User: The target is a DUF4252 domain-containing protein from Bacteroidota.

Target sequence: MIRKLLISLTLLFVISSATIAQESLTLTLATFNKWSKVVSNTGFPLTESFNDGKVEYRAKFMLSMEKAFIVRVTPLSSFESLISTLHNFERYLWNGYNVVYGNVNNTTFLIIEVPENKLIFSIKVEEKMKKLDLEELAENVKFRQLKPVAAPVKK

Starting minibinder: SRRRRPLSPEDEARLDAIADRALRRYRERGGSAEQAELGRRFFKGARRFSPRLVERLFPRSLPVSEDDRRFFFAALAAQ

In silico complex, binder last:
């Protein structure tokens, strides 16, 4: 009994670890950094950046003198994990994208599934903001331009 | 995509003057150069957004006269 349970737990751990290891961003850090510099040069000064291998890229941009937003890019498989931390959220279709809008305390999120780029694009702002405002922000930073460099091989 | 209406050279110059006045006054009142640079970037980028979003983002620490603020938002709305 105990040996079968330990084997089952070990197998579950291995499967979970293998699934996690398979979920890497195909977007390169170089492309993310280039995109961040473009955003910075168009009026949103980049003040912080972070990366965790190919699991997550983050950048903090200033909206104004007092307000900032954080962009987070994660693998497409992270969507359910991200929304599991939200208590009250709205899932809807926007410009052909599956999007989640939510607010937790004084923090607002817009989470966009971008399947063509194999990533999740997220914006976080440390204040309550309307859905339309975050949608406008996402368009202005041109989130679609975060393209993986490895195109499918064509013969 | 369709471009919005461009502002006249006179209106653009007036917007630039509004930004210059506000940032100069901010610095004269002890505002930091780093914060003033963020304000300058805001003024440079503001025309890409809807007037609604610009109003929400407008820096509260910038000393902008009521007349200058009124012109600024009227010019944004006219684009």
């Amino acid at each position: 009994m105990i040996r079968k349970l330990l084997i089952s737990l070990t197998l579950l751990f291995v499967i979970s670890s293998a699934t996690i290891a398979q979920e890497s961003l195909t977007l390169t850090l170089a492309t993310f950094n280039k995109w961040s510099k473009v955003v910075s040069n168009t009026g949103f000064p980049l003040t912080e950046s972070f990366n965790d291998g190919k699991v997550e890229y983050r950048a903090k941009f200033m909206l104004s003198m007092e307000k900032a937003f954080i962009v987070r890019v994660t693998p497409l498989s992270s969507f359910e994990s991200l929304i599991s931390t939200l208590h009250n959220f709205e899932r809807y279709l926007w410009n052909g994208y599956n999007v989640v809008y939510g607010n937790v305390n004084n923090t607002t999120f817009l989470i966009i599934e971008v399947p063509e780029n194999k990533l999740i694009f997220s914006i976080k702002v440390e204040e309550k903001m309307k859905k339309l405002d975050l949608e406008e922000l996402a368009e202005n930073v041109k989130f679609r331009q975060l393209k993986p460099v490895a195109a499918p091989v064509k013969k | 995509s369709r471009r919005r209406r461009p502002l006249s050279p006179e209106d653009e110059a007036r917007l630039d003057a509004i930004a210059d006045r506000a940032l100069r006054r901010y610095r004269e009142r002890g505002g930091s150069a780093e914060q003033a640079e963020l304000g300058r970037r805001f003024f440079k980028g503001a025309r890409r957004f809807s007037p609604r979003l610009v109003e929400r983002l407008f820096p509260r620490s910038l000393p902008v006269s009521e007349d200058d603020r009124r012109f600024f938002f009227a010019a944004l709305a006219a684009q």

Expert: All the structures and binding outcomes here come from prediction, and none is measured.

User: Is this binder improved by L38→I?

Expert: It appears not; predicted binding is about the same. In the binder's second helix, L38 rests against target P45, M62 and M65. Isoleucine keeps both methionines and gives up the proline at no evident cost. The starting design remains the parent sequence, the best so far and the basis for the next mutant.

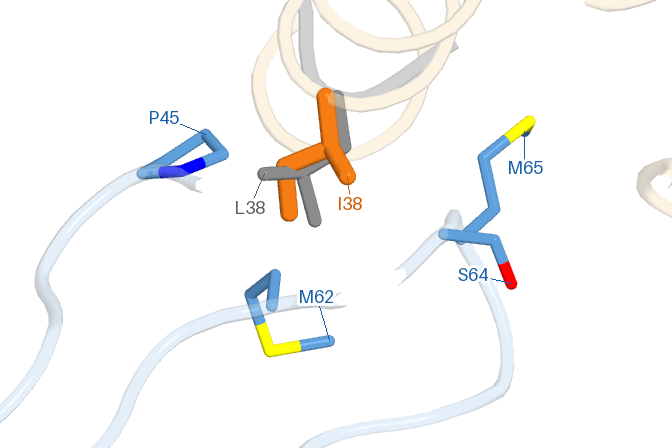
L38→I near target P45, M62, S64 and M65, with the old side chain gray, the new one orange and the target's residues blue. Dashes in these pictures mark polar contacts in a single prediction; some don't hold up in repeat predictions, and the text doesn't count them.

User: Is R41→K/L57→Y expected to enhance or reduce affinity?

Expert: It is expected to reduce it sharply. R41, in the second helix, hydrogen-bonds to the backbone of target S40 and touches P45. L57, in the third, lies against target L63 and hydrogen-bonds through its backbone to S64. The mutant has no reliably modelled binding position, and this pair alone cannot show which swap is responsible.

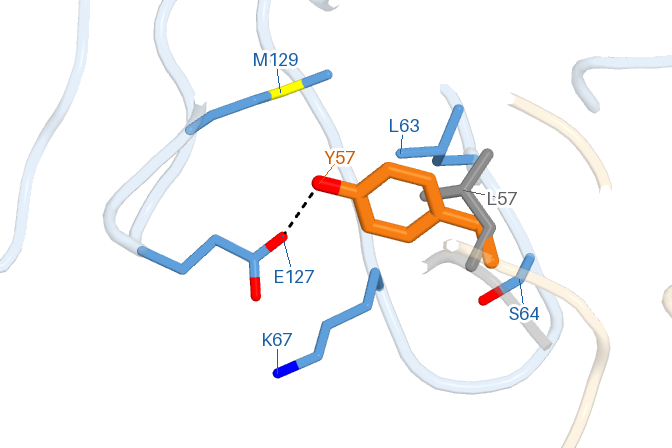
L57→Y with target L63, S64, K67, E127 and M129.

User: L57→Y alone would impair recognition of the target. True?

Expert: True, predicted recognition is severely impaired. Again the binder cannot be placed with confidence, so this swap is enough to account for the previous result. Tyrosine's large, polar-tipped ring may not fit where leucine meets target L63.

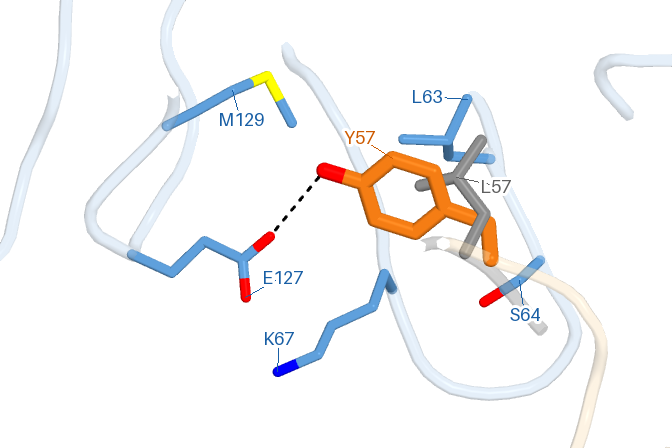
L57→Y with target L63, S64, K67, E127 and M129.

User: With S50→D, would the binder hold the target more firmly?

Expert: No, far less firmly in the prediction. S50, in the loop between the second and third helices, hydrogen-bonds to target E136 through both backbone and side chain. The mutant yields no dependable complex, plausibly because aspartate replaces a hydrogen-bond donor with a negative charge that repels the glutamate.

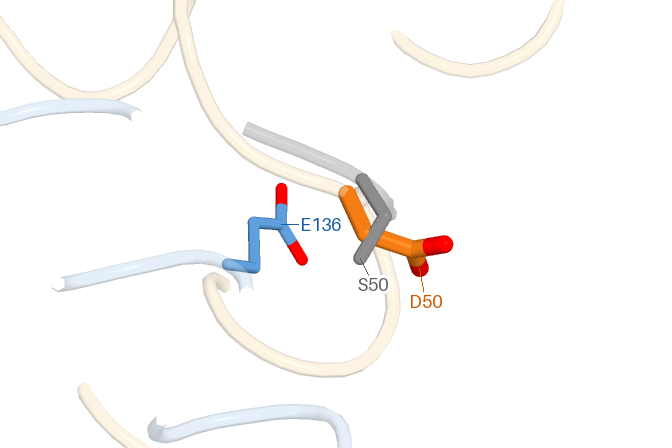
S50→D with target E136.

User: Does Y26→M/F49→V improve the binder?

Expert: It appears not; predicted binding is much worse. Y26, in the first helix, leans on target M65, while the loop residue F49 meets target F44, E136 and N140. Both rings are removed together and the bound arrangement becomes uncertain, so neither swap can be singled out.

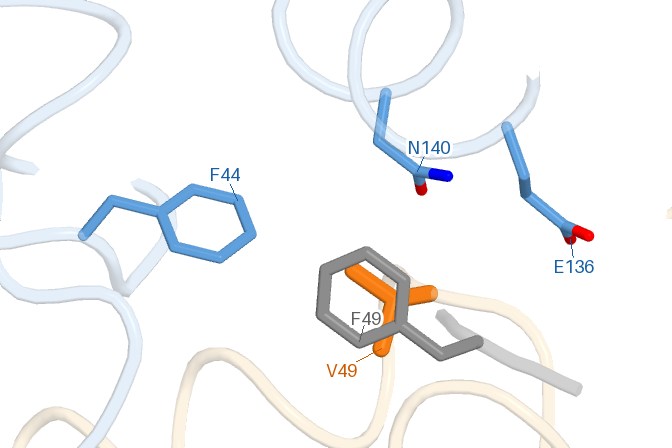
F49→V with target F44, E136 and N140.

User: Is R41→K by itself likely to raise or lower affinity?

Expert: Neither, by prediction. Lysine loses the hydrogen bond to target S40 but still touches P45, which suggests that bond is dispensable. The parent sequence is unchanged.

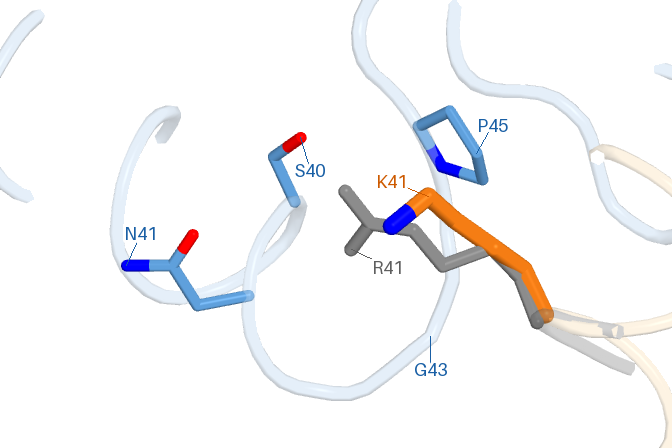
R41→K with target S40, N41, G43 and P45.

User: Suppose I say Y26→H impairs recognition. Is that true?

Expert: Yes, recognition is predicted to suffer. Histidine still reaches target M65, but elsewhere the backbone hydrogen bond from binder L57 to target S64 disappears. A smaller, more polar ring may be a poorer partner for methionine and let the binder shift.

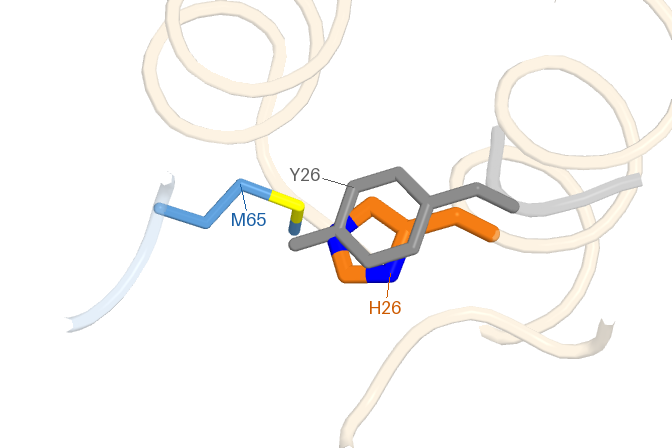
Y26→H with target M65.

User: Would R56→A give a firmer hold?

Expert: No, the modelled hold is about as firm as before. In the third helix, R56 forms a salt bridge with target E127 and a hydrogen bond to the backbone of K128. Alanine loses both, while its backbone bonds to target K67. Either that compensates or the arginine contributes little.

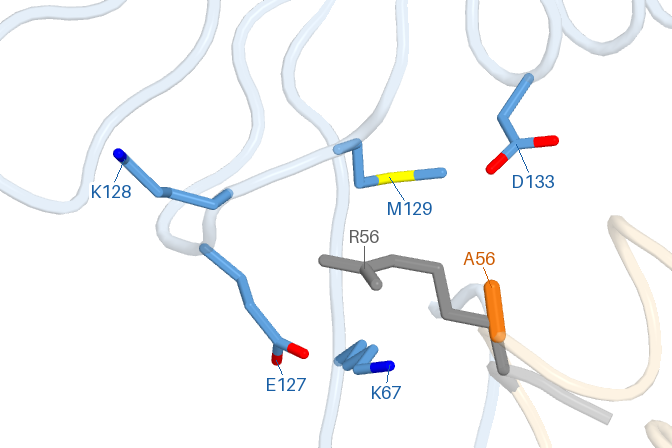
R56→A with target K67, E127, K128, M129 and D133.

User: Is the binder improved by L57→I?

Expert: It appears so; predicted binding is stronger. Isoleucine preserves the contact with target L63 and the backbone bond to S64, and adds contact with K67. Its branched shape may suit a space that tyrosine seems to overfill. This mutant becomes the parent sequence.

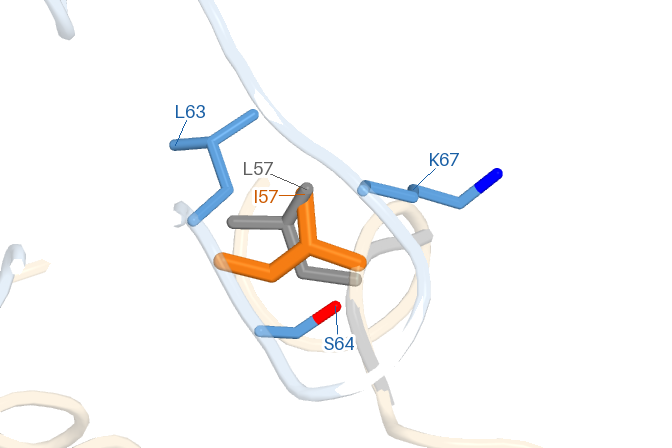
L57→I with target L63, S64 and K67.

User: On that background, should R41→W/R48→Y enhance or reduce affinity?

Expert: It is expected to do neither. Tryptophan trades the hydrogen bond to target S40 for broad contact with S40, N41, G43 and P45. R48, also in the second helix, touches target T42 and bonds to its backbone; tyrosine gives this up and bonds through its own backbone to target N140. Gains and losses may cancel, and neither swap is kept.

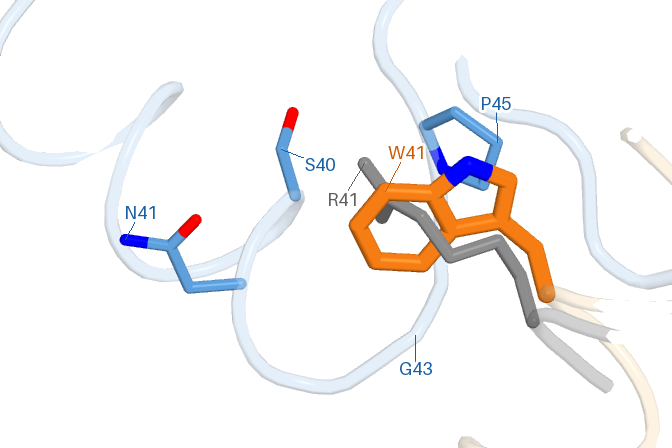
R41→W with target S40, N41, G43 and P45.

User: R52→E would harm recognition. True or false?

Expert: False; predicted recognition stays steady. R52, in the third helix, forms salt bridges with target D133 and E136, whereas glutamate makes no lasting contact. Binder R56 leaves the backbone of target K128, settles by K130 despite their like charges, and pairs with D133. That substitute bridge may cushion the charge reversal.

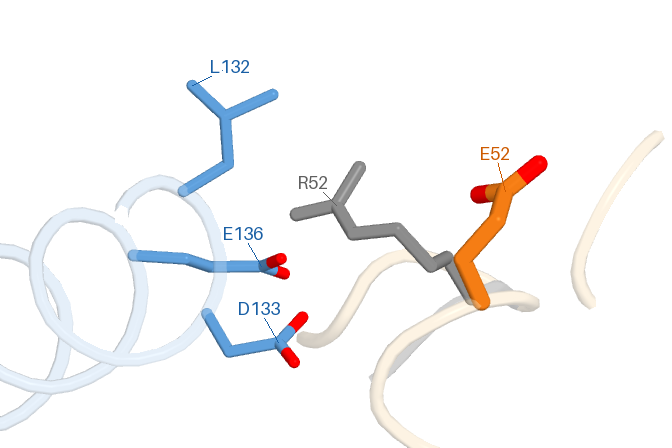
R52→E with target L132, D133 and E136.

User: Would the binder grip more tightly with R48→K?

Expert: No, about as tightly, according to the prediction. Lysine loses arginine's hydrogen bond to target T42 and only grazes T42, E136 and N140, so that bond seems to matter little.

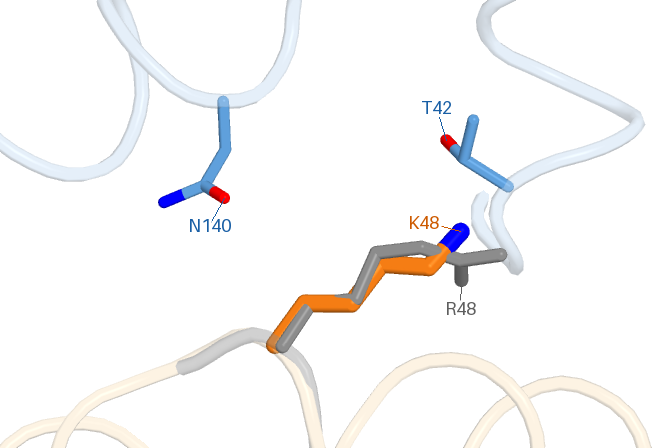
R48→K with target T42 and N140.

User: Is K44→H an improvement?

Expert: It appears not; predicted binding holds level. Binder K44, in the second helix, only brushes target N41, and histidine has no consistent partner. There seems to be little to lose, and the parent sequence still carries only L57→I.

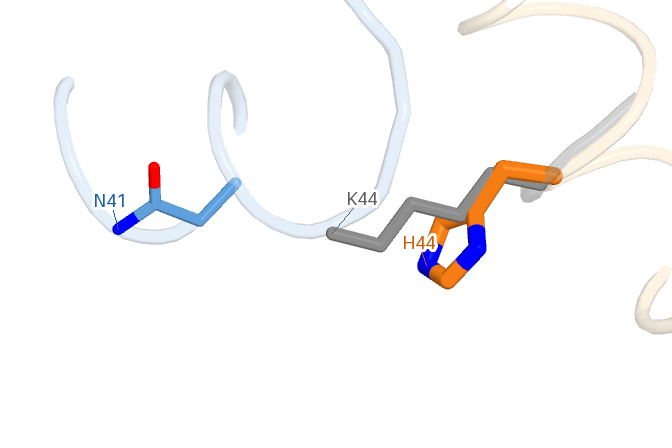
K44→H with target N41.

User: Which way is Y26→F/R41→Q expected to move affinity?

Expert: It is expected to enhance it. Phenylalanine keeps the contact with target M65, and a ring without the hydroxyl may suit that nonpolar side chain. Glutamine drops the bond to target S40 and lies against G43 and P45. Neither swap is tested alone, so the credit belongs to the pair, and both join the parent sequence.

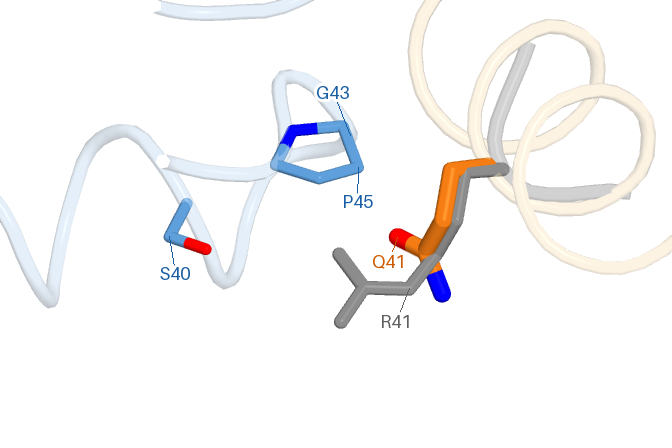
R41→Q with target S40, G43 and P45.

User: Is it true that Q35→M would impair recognition?

Expert: Not true; modelled recognition is much the same. Q35, in the second helix, just skims target M65, and methionine makes fuller contact. Other binder residues already surround M65, perhaps leaving little to gain. The swap is not carried forward.

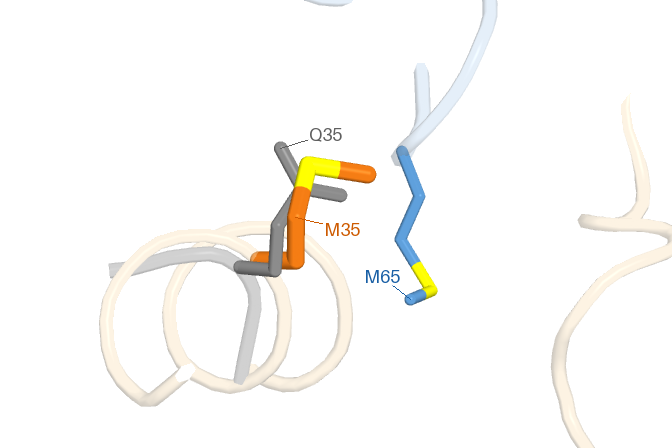
Q35→M with target M65.

User: With F49→L, would the binder hold on more firmly?

Expert: Yes, more firmly in the prediction. Phenylalanine in the parent sequence touches target F44, E136, L137 and N140. Leucine keeps only F44 and N140, while binder K44 gains contact with target T42. The smaller side chain may let the binder settle differently, though the contacts do not fully explain the gain. This mutant becomes the parent sequence.

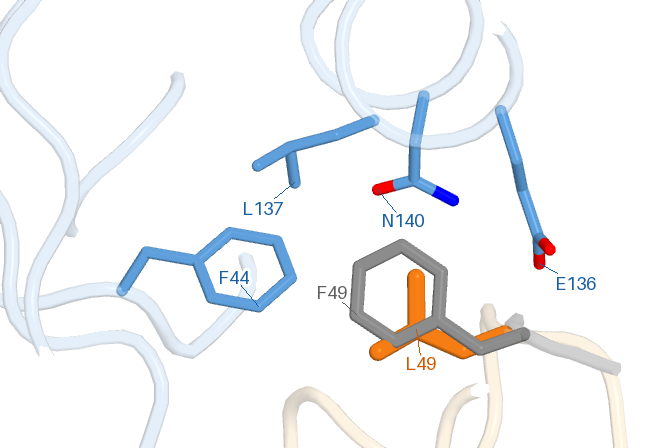
F49→L with target F44, E136, L137 and N140.

User: Which design is best overall, and what does this target want?

Expert: The best carries Y26→F/R41→Q/F49→L/L57→I. It is predicted to bind far better than the starting design, with a confidently modelled interface.

Final sequence: SRRRRPLSPEDEARLDAIADRALRRFRERGGSAEQAELGRQFFKGARRLSPRLVERIFPRSLPVSEDDRRFFFAALAAQ

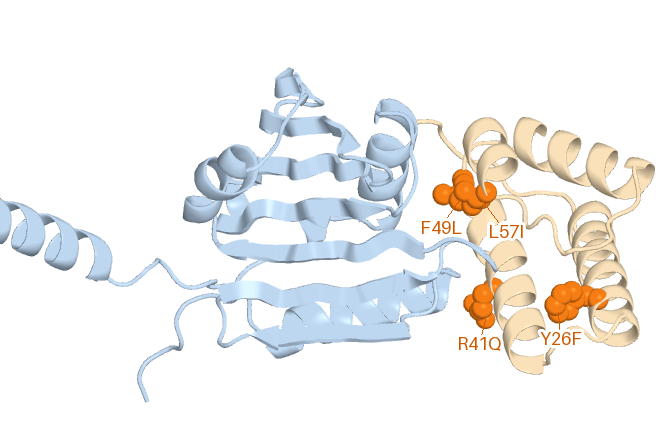
The whole final complex, with the target pale blue, the binder pale orange and the side chains that differ from the start as orange spheres.

The predictions favor nonpolar side chains around target M62 to M65. Binder F26, L38, P59 and L62 surround M65, F42 meets S64, and I57 lies against L63 and K67. Position 57 does best with isoleucine among the residues tried. Phenylalanine at 26 is favored together with glutamine at 41, which touches target P45.

Along the target helix bearing D133, E136 and N140, the predictions favor leucine over phenylalanine at binder position 49, where it also meets target F44, and a small hydrogen-bond donor, serine, at 50. Binder L53 rests on that helix and S61 bonds to target E66, though neither is varied.

The original arginines at binder positions 41, 48, 52 and 56 can each be replaced with little predicted change, as can Q35 and K44. The swaps to avoid are a bulky tyrosine at 57, an acidic aspartate at 50, a polar histidine at 26, and the combination Y26→M/F49→V.